# Substitutions at the interface of a minibinder and a deazaflavin-dependent oxidoreductase

The target was a nitroreductase family deazaflavin-dependent oxidoreductase from a Chloroflexota bacterium.

Target sequence: MPIPDVVPFYGSVKDQLIAEIREFGHAVTGIYVGRQALVLTTTGARSGEPRVSPLAYSMDDGRYVVTASRGGSPRHPSWYLNLVANPIVTIEVDGQAIRARAIVAAGRERERLWNQHIALHPGIGAYRDMTSREIPVVVLEPIR

Starting minibinder sequence: MELEILKEKFKKAFPDDSEYKLKKLFEWIKREYPNLSDEEKEQKFKELIKMVLTEVKIDEDNR

Modelled complex:
């Protein structure tokens, strides 16, 4: 695993992770090293402003899968609420910016995608036990 | 100790039900890693708490 000669420090954990994903295509510091991560931009449901979030992801048939786990918190993360209100989003992954349509998975498809996701990111499986909230599974399907 | 410091930070993040949530995380570890030693389970527990706290911090930074 290459470590760059200089890793710029950015003032927050979020900003640091976003900068690393944008510059290197992956995290090079912290607990996200070795995990597949993307940068999601949603439209703020109230503000209309872009809101940027780094997220772990898994892949399914050319689609990017994320979970609205918020570390097992009882409330949905803002980015989830934003994409429910406006499902056209942008992801930055593998050095590319891609427009995508967000689709909230339901039923057996949700369970299949959840299981694939936690196989890659086991700690996310623990978050389900922390909360009574059903953690949404969101498919980010690239748009042409 | 490191675990007690992590639990105190966890209580600040989840002030209403931190003990319940910590219990659920440790029960998950016992279920998923039944053959680990007590020391190894404690190490997994610390790592999981750190992961939760990091994700909560990222979400707070989105405000």
């Amino acid at each position: 695993m290459p470590i760059p000669d200089v890793v710029p420090f950015y003032g927050s954990v979020k900003d640091q992770l976003i900068a690393e994903i944008r510059e290197f295509g992956h995290a090079v510091t912290g607990i996200y090293v070795g995990r597949q991560a993307l940068v999601l931009t949603t439209t703020g449901a109230r503000s209309g402003e872009p809101r940027v979030s780094p997220l772990a992801y898994s892949m399914d048939d050319g689609r990017y899968v994320v979970t609205a786990s918020r570390g097992g918190s009882p409330r949905h993360p803002s980015w989830y609420l934003n994409l429910v209100a406006n499902p056209i989003v942008t992801i930055e992954v593998d050095g590319q910016a891609i427009r995508a349509r967000a689709i909230v998975a339901a039923g057996r498809e949700r369970e299949r995608l959840w299981n694939q996701h936690i196989a890659l990111h086991p700690g996310i499986g623990a978050y389900r036990d922390m909360t009574s909230r059903e953690i949404p599974v969101v498919v980010l399907e690239p748009i042409r | 100790m490191e675990l007690e410091i992590l639990k105190e930070k966890f209580k600040k993040a989840f002030p209403d039900d931190s003990e319940y949530k910590l219990k659920k995380l440790f029960e998950w570890i016992k279920r998923e890693y039944p053959n680990l030693s007590d020391e190894e389970k404690e190490q997994k527990f610390k790592e999981l708490i750190k992961m939760v706290l990091t994700e909560v911090k990222i979400d707070e930074d989105n405000r």

All structures and binding outcomes described here were computed by a model, and none was measured.

## Binder helix 3

The first mutant carried Asp59Asn in helix 3, where the aspartate had formed a salt bridge with target Arg70. With this substitution, the binder was predicted to bind about as tightly as the starting design, which remained the running best. Asn59 lost the salt bridge but lay against target Arg70 and Pro77 and hydrogen-bonded to Trp79, while binder Asp61 paired with target Lys14. These gains may have offset the loss.

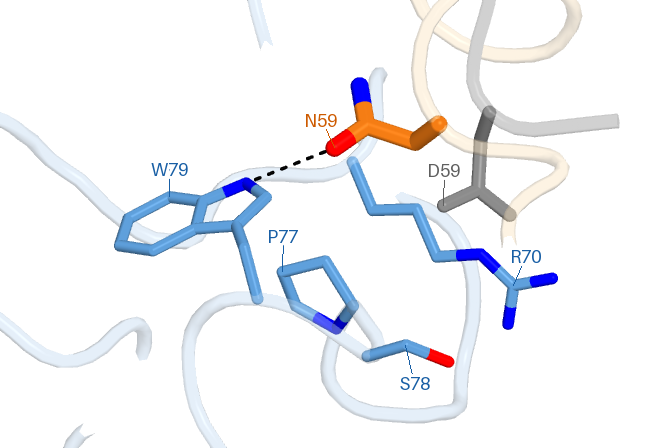
Asp59Asn, with the old side chain in gray, the new one in orange, and target Arg70, Pro77 and Trp79 in blue. Throughout, dashed lines are the polar contacts of just the one model drawn; the text goes by what most predictions agree on, which may be fewer bonds.

Met51Val shortened a helix 3 side chain that had touched target Ile31, Gly123 and Tyr127. On this prediction, it made binding weaker, and it was discarded. Val51 reached only Ile31, suggesting that methionine's long, flexible chain spanned a surface that the short, branched valine could not.

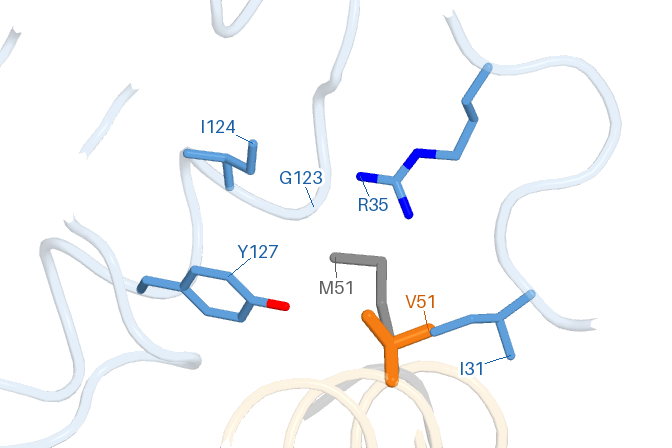
Met51Val beside target Ile31, Gly123 and Tyr127.

Glu55Gln neutralized a helix 3 residue that had hydrogen-bonded to target Tyr127 and the Gly71 backbone. Carrying it, the modelled complex appeared about as stable as the running best, and Glu55 was kept. Gln55 still touched both residues but hydrogen-bonded to target Tyr32 instead. Binder Asp59 lost its salt bridge, perhaps compensated by new hydrogen bonds from binder Glu60 and Asp61 to target Lys14 and Ser78, respectively.

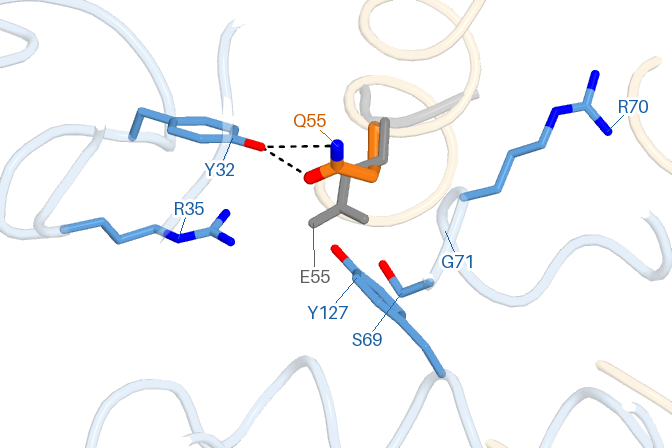
Glu55Gln among target Tyr32, Gly71 and Tyr127.

Leu48Phe enlarged a helix 3 residue that had rested against target Gly123 and Ala126. Given this substitution, the binder was expected to bind much as before, so leucine stayed. Phe48 touched only Gly123, and neighboring contacts were both gained and lost. The ring apparently found no extra surface to cover.

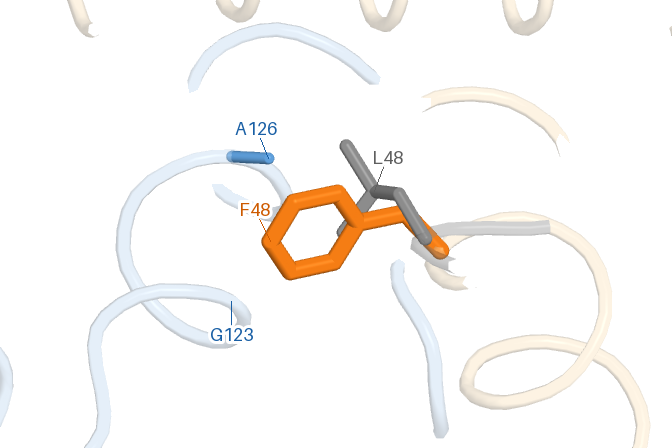
Leu48Phe next to target Gly123 and Ala126.

Asp61Glu lengthened an acidic side chain near the end of helix 3, where aspartate had touched target Lys14. Predicted binding was enhanced, and this mutant became the running best. Glu61 lay against target Ser12 and Lys14 and hydrogen-bonded to Ser12 and the backbone of Val13 and Lys14. Since the charge was unchanged, the benefit probably came from the extra methylene bringing the carboxylate within reach of these groups.

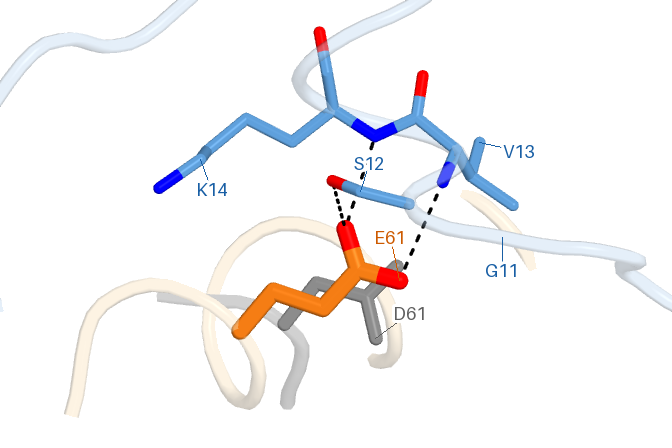
Asp61Glu alongside target Ser12, Val13 and Lys14.

## The target's Met130 patch and the binder's C-terminal end

On the Asp61Glu background, Tyr20Phe removed the hydroxyl from a helix 2 residue that had made no persistent target contact. With this substitution, the modelled binder bound about as tightly, and Tyr20 was retained. Phe20 only grazed target Asp129 and Met130, probably too lightly to matter, and binder Glu61 lost its hydrogen bond to the target Val13 backbone.

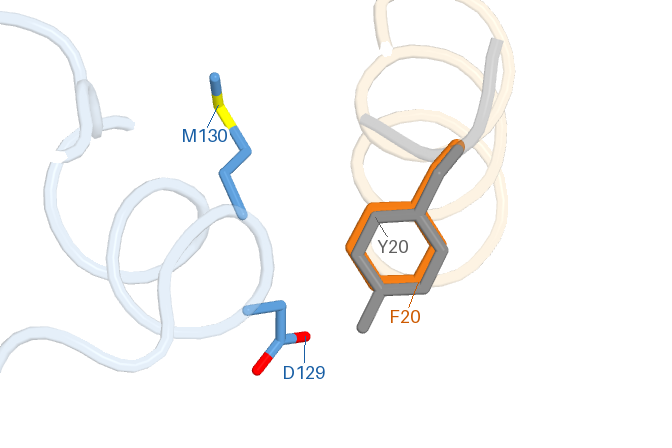
Tyr20Phe near target Asp129 and Met130.

Phe10Leu replaced a helix 1 ring that had rested on target Met130. On this prediction, it made little difference to binding, and it was not adopted. Leu10 had no lasting contact with the target, and some nearby packing was lost. A new hydrogen bond from binder Lys21 to the target Gly72 backbone may have compensated.

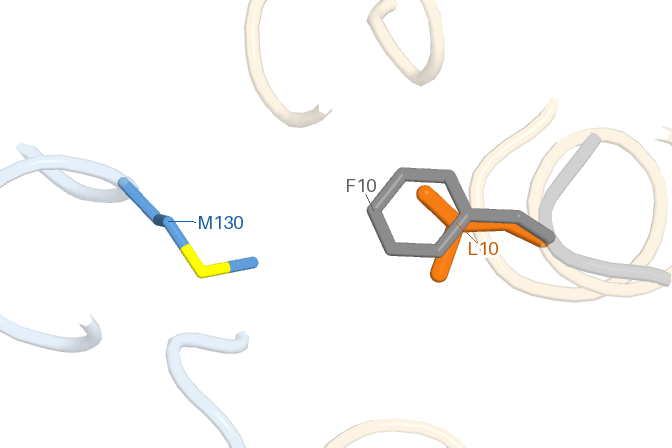
Phe10Leu shown with target Met130.

Asn62Met altered the last residue of helix 3, which had hydrogen-bonded to target Lys14, Ser53 and the Val52 backbone. Carrying it, the computed complex appeared less stable than the running best, so asparagine stayed. Met62 touched Lys14 and Ser53 without those hydrogen bonds, and binder Val52, Glu55 and Asp59 also lost contacts. The amide, both a donor and an acceptor, probably helped to hold this end of the helix in place.

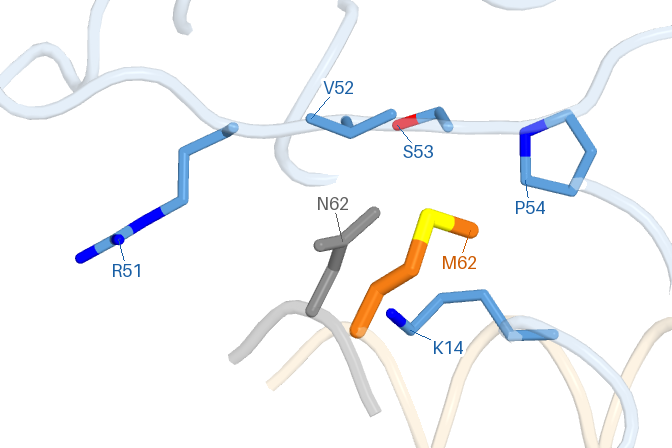
Asn62Met beside target Lys14, Val52 and Ser53.

Phe10Met put a flexible chain in place of the helix 1 ring that had touched target Met130. Given this substitution, the binder was expected to bind no differently, and Phe10 remained. Met10 only brushed Met130, and as with leucine, nearby packing was lost while binder Lys21 bonded to the target Gly72 backbone. Together, the two mutants suggested that the ring was dispensable.

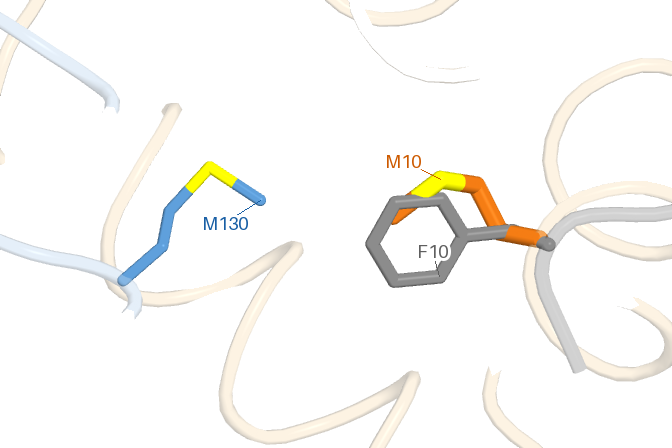
Phe10Met shown with target Met130.

Arg63Gln neutralized the binder's terminal side chain, whose positive charge had sat close to target Arg70. Predicted binding was enhanced, and this mutant, which also carried Asp61Glu, became the running best. Gln63 only skimmed target Arg70 and Ser78, while binder Asp59 gained a hydrogen bond to Ser78. Relief of charge repulsion was the likeliest explanation.

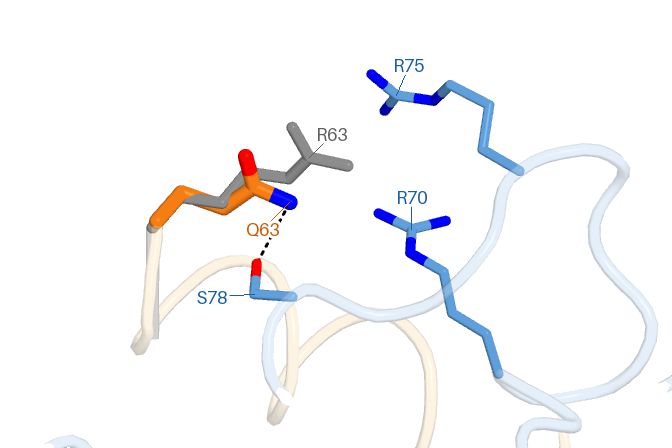
Arg63Gln near target Arg70, Arg75 and Ser78.

Glu61Phe placed an aromatic ring in helix 3 where glutamate had hydrogen-bonded to target Ser12 and the Lys14 backbone. With this substitution, the binder was predicted to bind far less tightly, and the mutant was discarded. Phe61 did not settle against the target, and binder Asn62 lost its packing with target Lys14 and its bond to the target Val52 backbone. The bulky ring could not replace the carboxylate's hydrogen bonds and probably unseated its neighbor too.

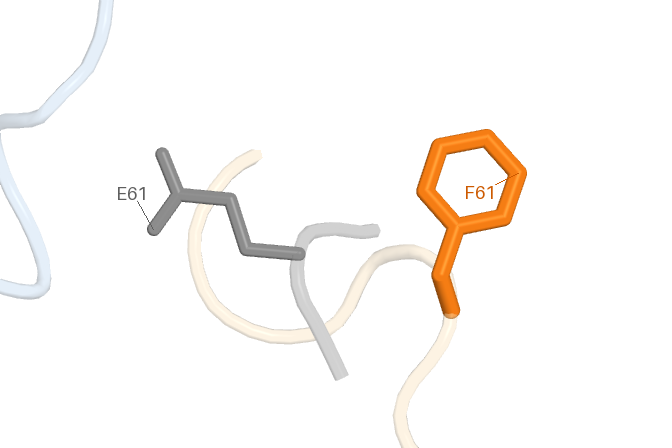
Glu61Phe, with the old binder laid onto the new pose and no target residue close enough to be drawn.

## The surface around target Gly71 and Tyr127

Val52Ala trimmed a residue of binder helix 3 that had contacted target Gly71, Tyr127 and Met130. On this prediction, it made binding stronger, and it joined Asp61Glu and Arg63Gln in the running best. Ala52 still touched Gly71 and Tyr127, and the tyrosine now hydrogen-bonded to the binder backbone at Leu48 and Ala52 instead of to Glu55. Binder Phe14 and Leu25 gained contact with target Gly71 and Tyr127, respectively, although binder Lys21 lost its bond to the target Met130 backbone. The smaller side chain probably let the tyrosine settle closer to the helix.

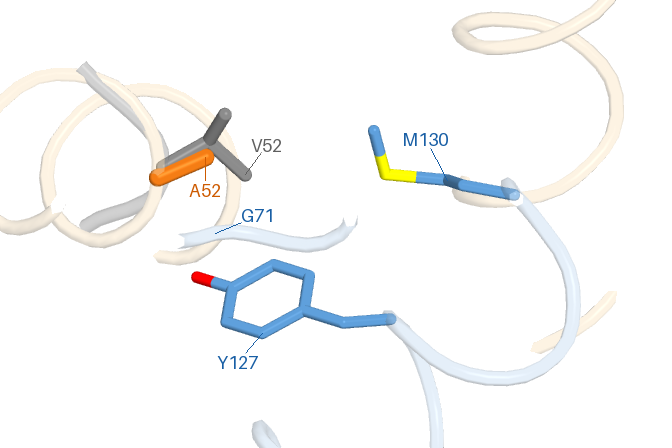
Val52Ala among target Gly71, Tyr127 and Met130.

## The binder's outer positions and the target's Ser12–Lys14 segment

Glu2Ser changed a residue in the binder's N-terminal loop that had no lasting target contact. Carrying it, the modelled complex appeared about as stable as the running best, and it was not adopted. Ser2 also stayed off the target, which probably explained the result, although the binder Asn62 backbone gained a hydrogen bond to target Arg51.

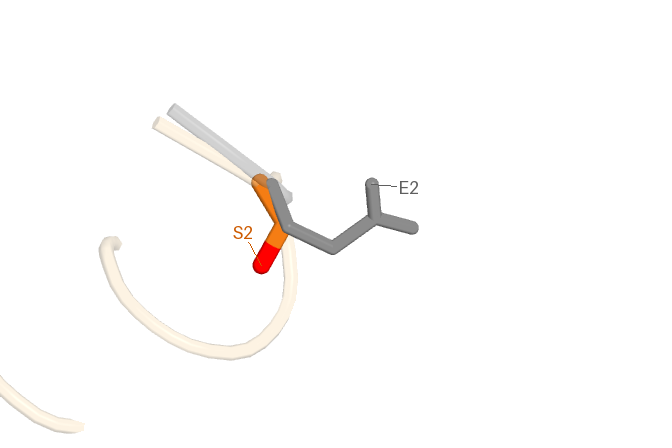
Glu2Ser, with no target residue close enough to be drawn.

Ala13Val added bulk at a helix 1 position that had lain outside the interface. Given this substitution, the binder was expected to bind much the same, and alanine stayed. The valine did not engage the target and no other contacts changed, so the added bulk was apparently tolerated without being useful.

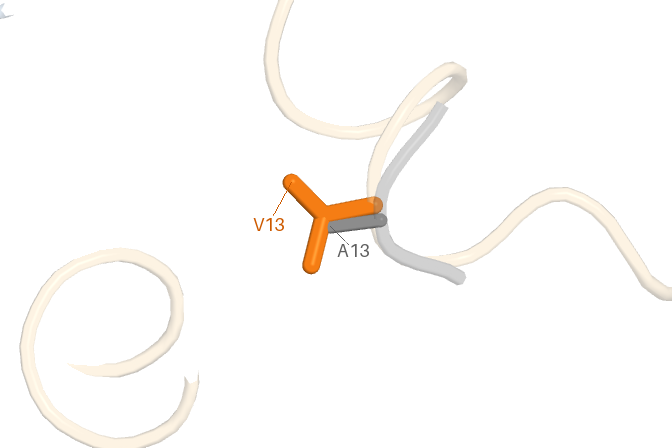
Ala13Val, with no target residue near enough to appear.

Lys9Gln removed a positive charge from helix 1, where lysine had made no persistent target contact. Predicted binding was preserved, and the running best was unchanged. Gln9 likewise remained off the target, and a new contact between binder Glu47 and target Ile31 brought no evident benefit.

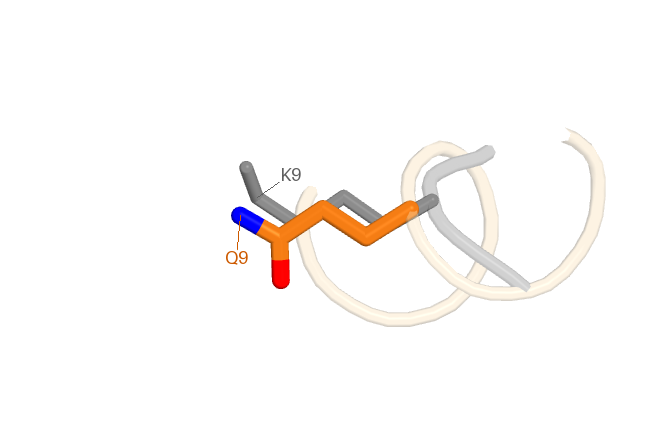
Lys9Gln, with no target residue close enough to be shown.

Glu61Val put a short nonpolar side chain in helix 3, replacing the glutamate that had bonded to target Ser12 and the Lys14 backbone. With this substitution, the binder was predicted to bind less tightly, and Glu61 was kept. Val61 only grazed Lys14, and binder Ile58 lost contact with target Val13. Taken with aspartate and phenylalanine, valine suggested that this site rewarded both reach and the ability to accept hydrogen bonds.

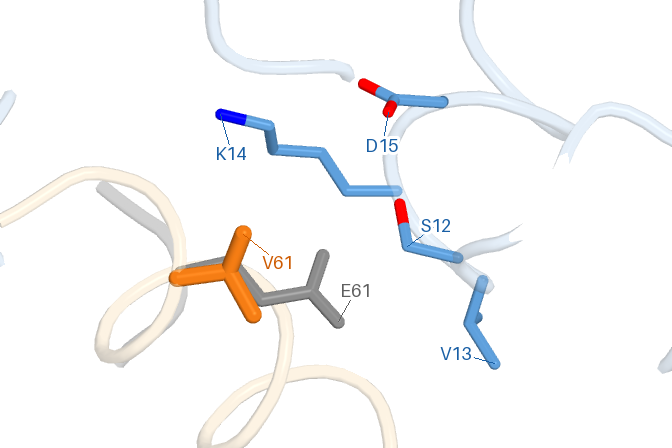
Glu61Val alongside target Ser12, Val13 and Lys14.

## The interface as a whole

The overall best design combined Val52Ala, Asp61Glu and Arg63Gln. It was predicted to bind far better than the starting design, and its interface was modelled with confidence.

Final minibinder sequence: MELEILKEKFKKAFPDDSEYKLKKLFEWIKREYPNLSDEEKEQKFKELIKMALTEVKIDEENQ

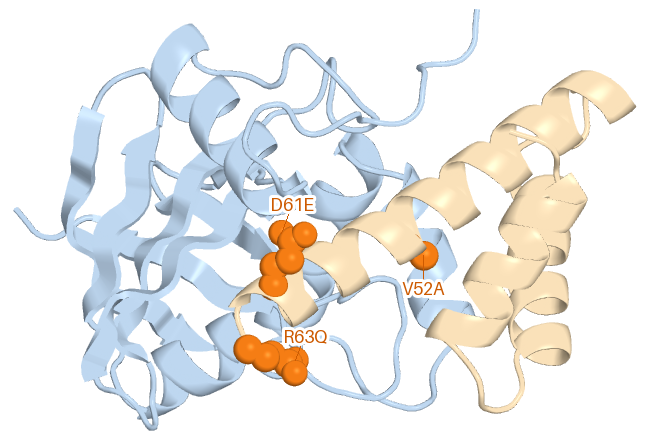
The final complex, with the target in pale blue, the binder in pale orange and the side chains that differ from the start as orange spheres.

The predictions favored an interface carried mainly by binder helix 3. Near target Tyr127, they preferred a long, flexible hydrophobic side chain at binder position 51 and a small one at 52. Further along, they favored hydrogen-bonding residues: glutamate at 61 to reach target Ser12 and the Lys14 backbone, and asparagine at 62 to engage target Lys14, Val52 and Ser53. Binder positions 55 and 59, facing the target's Arg70 loop, accepted either an acid or its amide, while position 63 fared better with neutral glutamine.

Binder Phe14, Leu25, Trp28 and Ile58 supplied further packing, and binder Arg31 paired with target Asp129, but these positions were not varied. The substitutions tried at binder positions 2, 9, 10, 13, 20 and 48 made little predicted difference. The choices to avoid, on these predictions, were valine at 51 or 52, nonpolar side chains at 61 or 62, and a positive charge at 63 beside target Arg70.